Client: My target is a HEAT repeat domain-containing protein from Deinococcus: MSEAVRAQLDAINWRLYETAYGSAEAVPDQLFDLLTGSSEVQLAAAHQLWCALCHQHAYLSSAAAAALPFLLRAIQGPEAAVREAVLNILSGFAYHSVPPRTGEQPSWVTEIRRVLLQCQSEFEIIAQQETGESQEWASQILEELNTTSRYRSLF

My starting design is a 63-residue minibinder: KERIIRMFIRSSRYAAQHVDTEEDFEEYMEVTRIALKKYKEEDGFTDEEAAELEKIAKSLIEN

Predicted complex (target, then binder):
């Protein structure tokens, strides 16, 4: 399990991506800890990723596109607190994935939205079966995925 | 707009839990203002609505 995760992370050239802090070179170790660590290690990694990839949901870093498959795997894990923390991150991705009315968005943002839409049924299950913040974040993701444009004109 | 307000409040509560120092507070407020600028530019928020949300974000630290 851990060997497979490391190999998958090493297959990505993280130098091609950026975070809120510049280089994405720290992201693969954070994702490794998120997927393989103890609960405490997983939660610390989730917070680091939240800071690096969406930072208070204020923006979206290009490393998010490469990290997304690993984050989606993390929500399948047994720790509810970890799932909640990762859903927080993914809700930021979903919000920023909504197309702007007046402009293009980068192809890597469009790819993030495409992948999230492919997982829509999983978020629906979480919103129906979970409680608390996990339910709220999953519901937020679904609302963002059901939004076709950020600004609705009166036309 | 309501969905964005709900997300903002929930995200701010999570972020506020990690504000321990004055430097953390300054970063929290700076990043908050970045988010609110996007809401005004892309999501149809007025200056008054953004100012109200900034006040709410600040109050989460002062509780």
């Amino acid at each position: 399990m851990s060997e497979a995760v490391r190999a998958q992370l090493d297959a990505i050239n993280w130098r091609l991506y950026e975070t809120a802090y510049g280089s994405a070179e720290a992201v693969p170790d954070q994702l490794f800890d998120l997927l393989t660590g103890s609960s405490e290690v997983q939660l610390a990694a989730a917070h680091q990723l939240w800071c690096a990839l969406c930072h208070q949901h204020a923006y979206l870093s290009s490393a998010a596109a490469a990290a997304l498959p690993f984050l989606l795997r993390a929500i399948q894990g047994p720790e509810a607190a970890v799932r909640e923390a990762v859903l927080n991150i993914l809700s930021g991705f979903a919000y920023h994935s909504v197309p702007p009315r007046t402009g293009e968005q980068p192809s890597w943002v469009t790819e993030i939205r495409r992948v999230l839409l492919q997982c829509q049924s999983e978020f629906e299950i979480i919103a129906q079966q979970e409680t608390g913040e996990s339910q709220e974040w999953a519901s937020q993701i679904l609302e963002e995925l059901n939004t076709t444009s950020r600004y609705r004109s009166l036309f | 707009k309501e969905r964005i307000i709900r997300m903002f409040i929930r995200s701010s509560r999570y972020a506020a839990q990690h504000v321990d120092t004055e430097e953390d507070f300054e970063e929290y407020m700076e990043v908050t203002r970045i988010a609110l600028k996007k809401y005004k530019e892309e999501d149809g928020f007025t200056d008054e609505e953004a100012a109200e949300l900034e006040k709410i974000a600040k109050s989460l630290i002062e509780n």

Where do they meet?

Consultant: All structures and binding outcomes here are computed predictions rather than measurements. The binder's first helix runs from the target's acidic E133, E136, E143 and E144, past W137, to H47 and W50. Its second helix crosses the target loop carrying H55, Q56 and A58, then reaches Y95, H96 and R150.

Client: Does R10->K/E42->R strengthen binding?

Consultant: No, predicted binding gets weaker. In helix 1, K10 keeps arginine's salt bridges to target E133 and E136 but fits less snugly against them. In helix 2, R42 replaces a salt bridge to target R150 with two neighboring positive charges. Either mutation could be responsible. The starting design remains the current lead.

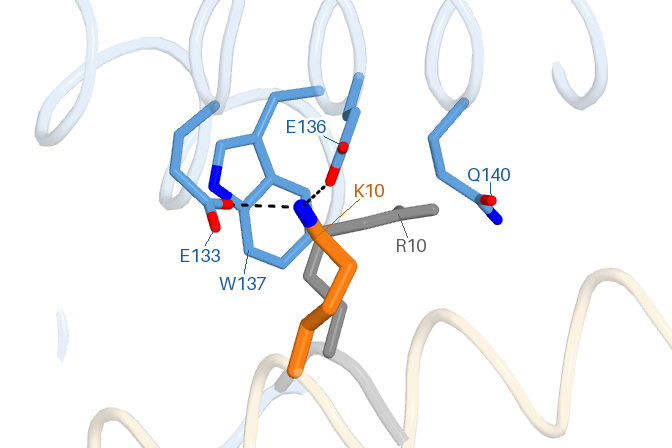
R10->K near target E133, E136, W137 and Q140, with the old side chain gray, the new one orange and target residues blue. Dashes in these pictures mark polar contacts in a single prediction; the text counts only contacts that most of the models share.

Client: Does H18->Y retain, exceed or fall short of the current lead's binding?

Consultant: It is predicted to retain it. Both histidine and tyrosine rest against target H47 from helix 1, so the larger ring apparently adds little. H18 stays.

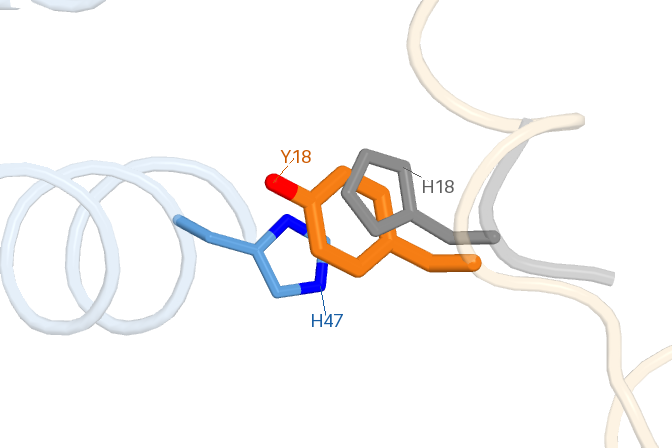
H18->Y beside target H47.

Client: How does A15->G/E42->N compare with the current lead?

Consultant: It probably outperforms it. G15 in helix 1 gives up alanine's contact with target Q56 and only grazes W50. N42 trades the salt bridge to target R150 for contact with L154. Elsewhere, binder E27 gains a hydrogen bond to target Y21, and binder K38 gains one to the backbone of target A58. Helix 2 may settle better, though neither mutation can be credited alone. This mutant becomes the current lead.

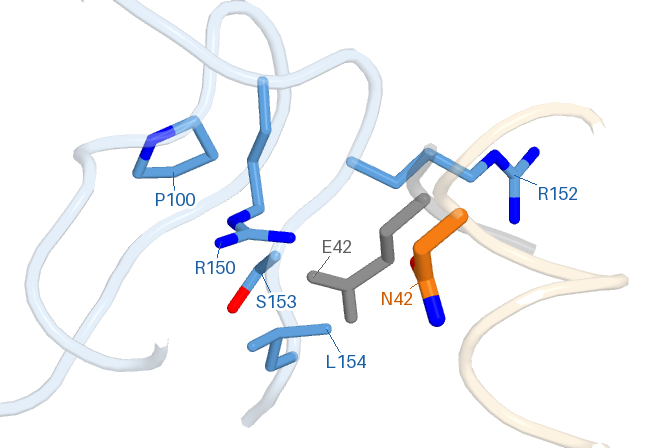
E42->N among target R150, R152, S153 and L154.

Client: Does the S11->I/A35->I mutant outperform that new lead?

Consultant: Yes, it is predicted to. In helix 1, I11 keeps serine's contact with target H57 and also reaches W137. In helix 2, I35 keeps alanine's contact with target A58 and adds H57. The larger hydrophobic side chains plausibly fill spare room around H57. Both are carried forward.

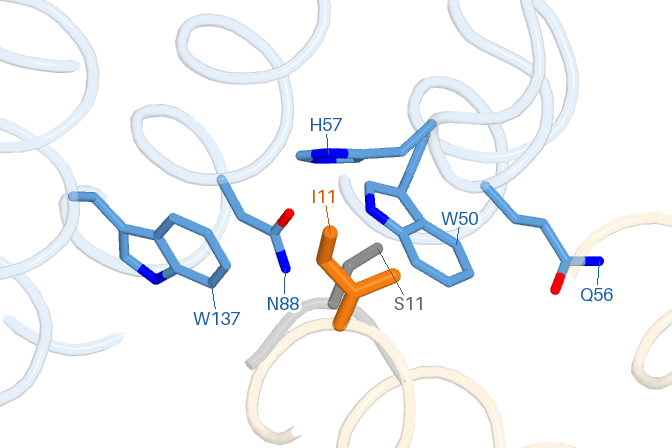
S11->I near target W50, Q56, H57 and W137.

Client: What happens to binding if I introduce E27->Q/D43->S?

Consultant: Predicted binding decreases sharply. Q27 in helix 2 still hydrogen-bonds to target Y21 but loses contact with H55. D43, in the loop after that helix, has a hydrogen bond to target Y95 and a salt bridge to R150; serine makes neither. Binder Y39 also comes away from Y95. Losses at either end of helix 2 could explain the drop, and the current lead stands.

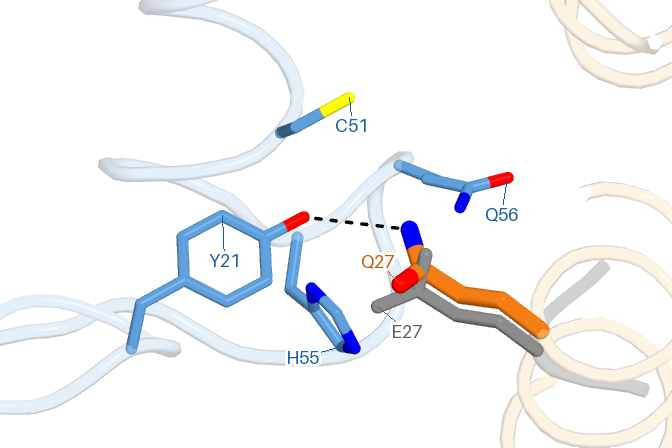
E27->Q near target Y21, H55 and Q56.

Client: How would you rate K38->H/N42->S: helps, hurts or neutral?

Consultant: Neutral, by prediction. In helix 2, H38 keeps lysine's hydrogen bond to the backbone of target A58 but drops those to H96 and L154. S42 still touches target R150, without asparagine's bond to the R152 backbone. Those lost bonds appear dispensable, but neither mutation is kept.

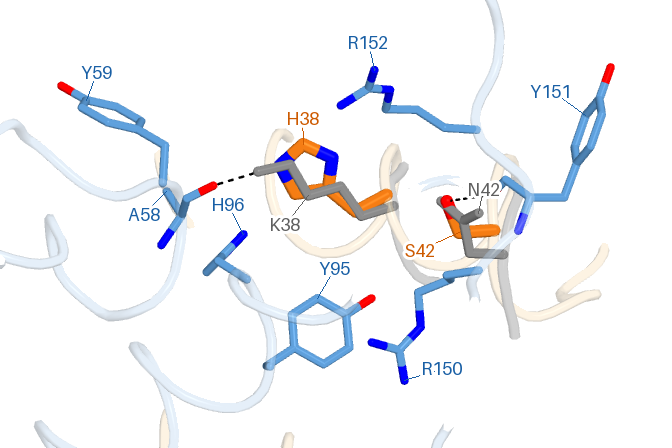
K38->H/N42->S near target A58, H96, R150 and R152.

Client: Does E27->D make binding stronger?

Consultant: No, modelled binding weakens. Glutamate hydrogen-bonds to target Y21 and lies against H55, whereas aspartate makes no lasting contact. The charge is the same and the side chain is one carbon shorter, so reach seems to matter. E27 stays.

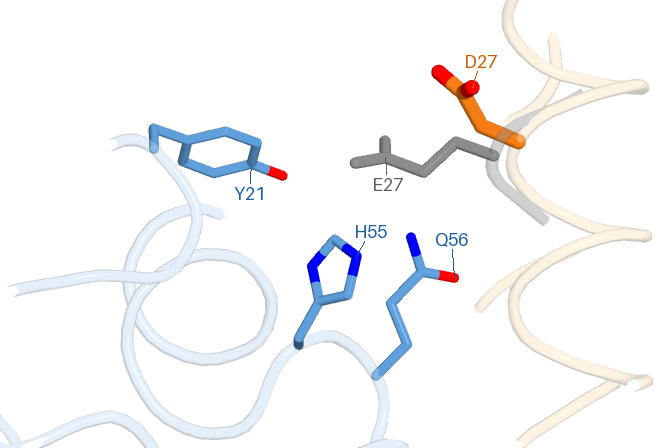
E27->D near target Y21, H55 and Q56.

Client: Does E27->Y/D43->G match the current lead, exceed it or fall short?

Consultant: It is predicted to fall far short. Y27 preserves glutamate's contacts with target Y21 and H55, even adding a hydrogen bond to H55. G43, with no side chain, loses target Y95 and R150, and binder Y39 again parts from Y95. That points toward position 43, although the pair does not isolate it. Both mutations are dropped.

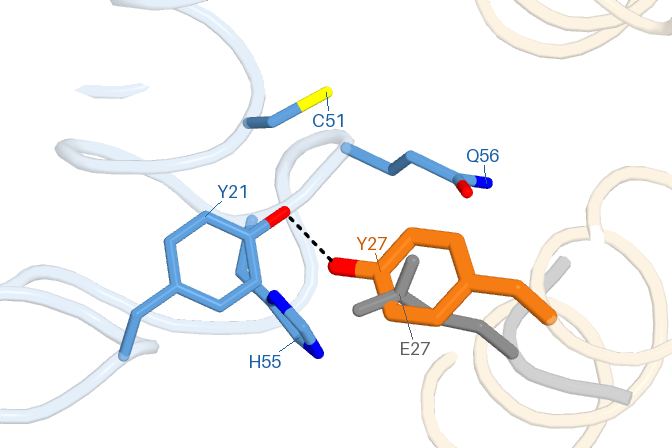
E27->Y beside target Y21, C51, H55 and Q56.

Client: How does V31->A affect the binder?

Consultant: It probably outperforms the current lead. Valine in helix 2 touches target H55, Q56 and A58, while alanine touches only Q56. Binder E27, a turn away, now nestles against target Y21. A smaller side chain may let the helix sit more comfortably on the target's loop. This mutant becomes the current lead.

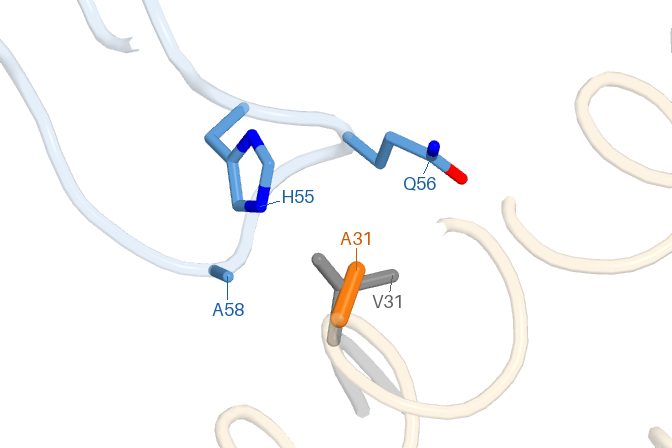
V31->A facing target H55, Q56 and A58.

Client: Does Y28->D/Y39->W outperform the current lead?

Consultant: No, it is predicted to underperform badly. In the lead's helix 2, Y28 only brushes target Q56, and Y39 leans on target Y95. The mutant cannot be placed reliably on the target, so its contacts offer no explanation. Both tyrosines stay.

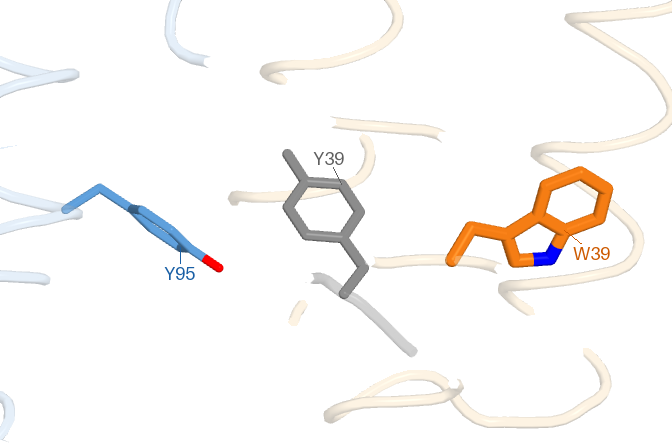
Y39->W beside target Y95, with the mutant laid onto the earlier design's pose.

Client: Suppose I introduce R3->F. What happens to binding?

Consultant: It is expected to stay put. Arginine, early in helix 1, forms a salt bridge with target E143, while phenylalanine lies against Q140 and E143. That packing may make up for the lost charge pair. The lead keeps R3.

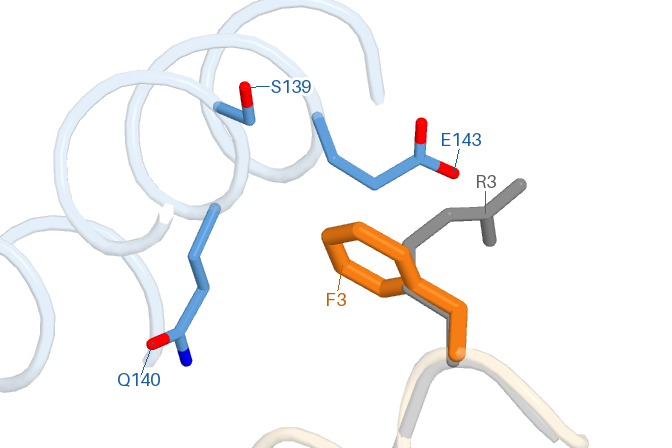
R3->F near target S139, Q140 and E143.

Client: Is E30->G helpful, harmful or neutral?

Consultant: Neutral, in the predictions. E30 in helix 2 only skims target H55, and glycine makes no stable contact, so there seems little to lose at the interface. The mutation is not adopted.

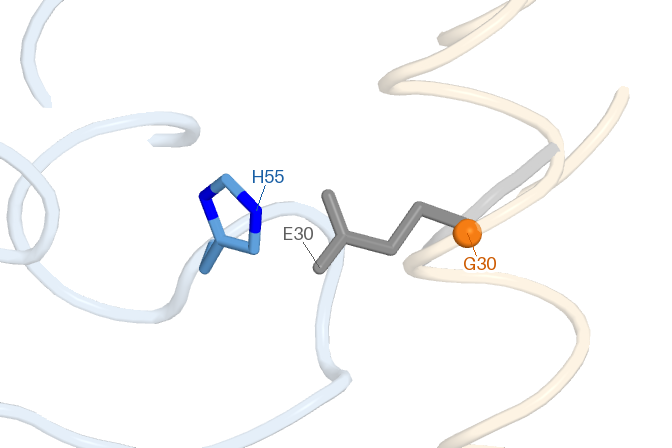
E30->G near target H55.

Client: Does R3->L/D43->N strengthen binding?

Consultant: No, computed binding stays about the same. L3, like phenylalanine, loses the salt bridge and rests against target Q140 and E143. N43 loses the salt bridge to target R150 but keeps the hydrogen bond to Y95, which serine and glycine lack. That suggests the bond matters more than the charge. The current lead is unchanged.

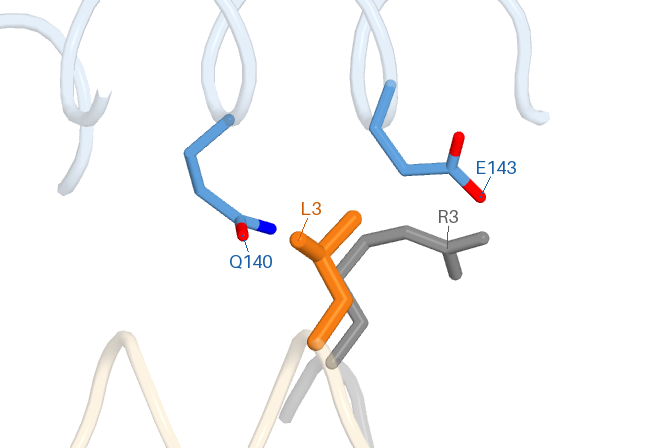
R3->L beside target Q140 and E143.

Client: Does Y14->M/Y39->F retain, exceed or fall short of the lead's binding?

Consultant: It falls far short, as modelled. Y14 in helix 1 contacts target H47 and W50, whereas methionine holds only W50. F39 still meets target Y95 despite lacking the hydroxyl. Binder A31 and I35 also lose target Q56 and A58, respectively. Losing the ring at 14 is a plausible cause, but position 39 may contribute. Neither mutation is kept.

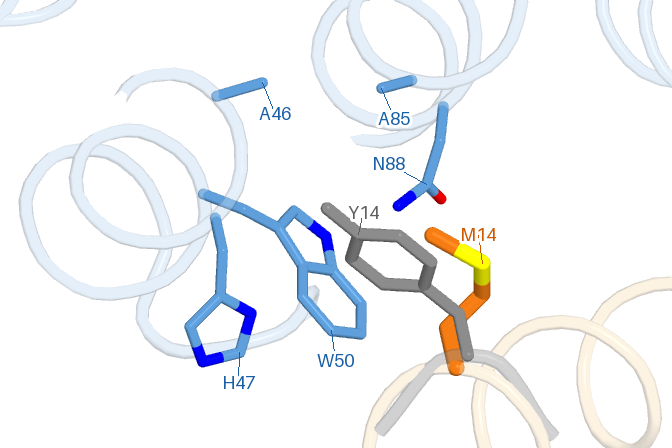
Y14->M near target A46, H47, W50, A85 and N88.

Client: How does R10->P/N42->D fare against the current lead?

Consultant: It probably underperforms by a wide margin. P10 touches target W137 but forfeits the salt bridges to E133 and E136, and proline tends to disrupt helices. D42 contacts target R150 instead of bonding to the R152 backbone, while binder K38 loses its hydrogen bonds to target A58 and H96. The two mutations' effects cannot be separated, and the lead stands.

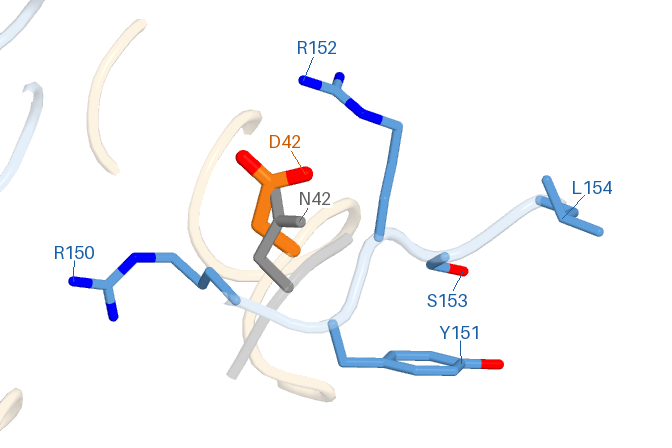
N42->D near target R150, Y151, R152 and L154.

Client: Does the E27->Q/D43->Y mutant outperform the current lead?

Consultant: No, it is predicted to underperform greatly. Q27 loses glutamate's hydrogen bond to target Y21 and makes only glancing contact with Y21, H55 and Q56. Y43 hydrogen-bonds to target Y95 and R150, without aspartate's salt bridge, and binder N42 loses its bond to target R152. Keeping a bond to Y95 is therefore not enough: tyrosine's bulk, the loss of E27, or both may be at fault. The pair is dropped.

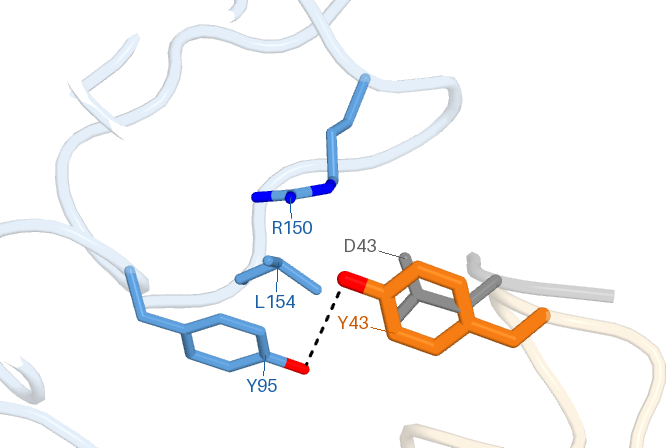
D43->Y near target Y95, R150 and L154.

Client: Which design is best overall?

Consultant: The one carrying S11->I/A15->G/V31->A/A35->I/E42->N. It is predicted to bind far better than the start, with a confidently modelled interface. Its sequence is: KERIIRMFIRISRYGAQHVDTEEDFEEYMEATRIILKKYKENDGFTDEEAAELEKIAKSLIEN

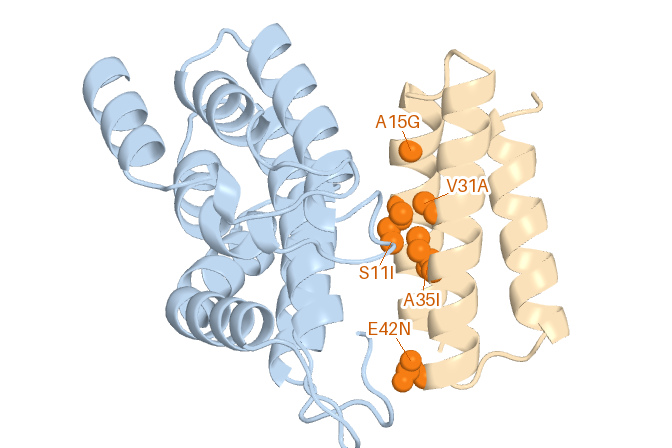
The final complex, with the target pale blue, the binder pale orange and side chains that differ from the start as orange spheres.

Client: What does this target want from a binder?

Consultant: On helix 1, the predictions favor arginine at 10, pairing with target E133 and E136, and tyrosine at 14, against target H47 and W50. They favor isoleucines at 11 and 35 around target H57, and glycine at 15 together with a neutral polar residue at 42. All of this evidence comes from paired mutations.

On helix 2, single mutations support glutamate at 27, long enough to reach target Y21 and H55, and a small alanine at 31, facing target Q56. Around target Y95, the favored designs keep tyrosine at 39 and a compact hydrogen-bonding residue, aspartate or asparagine, at 43. Binder positions 3, 18, 30 and 38 tolerate the replacements tried.

The predictions argue against shortening E27. Less certainly, since these mutations come in pairs, they also disfavor lysine or proline at 10, a charge at 42, tiny or bulky residues at 43, and replacing the tyrosines at 14, 28 and 39.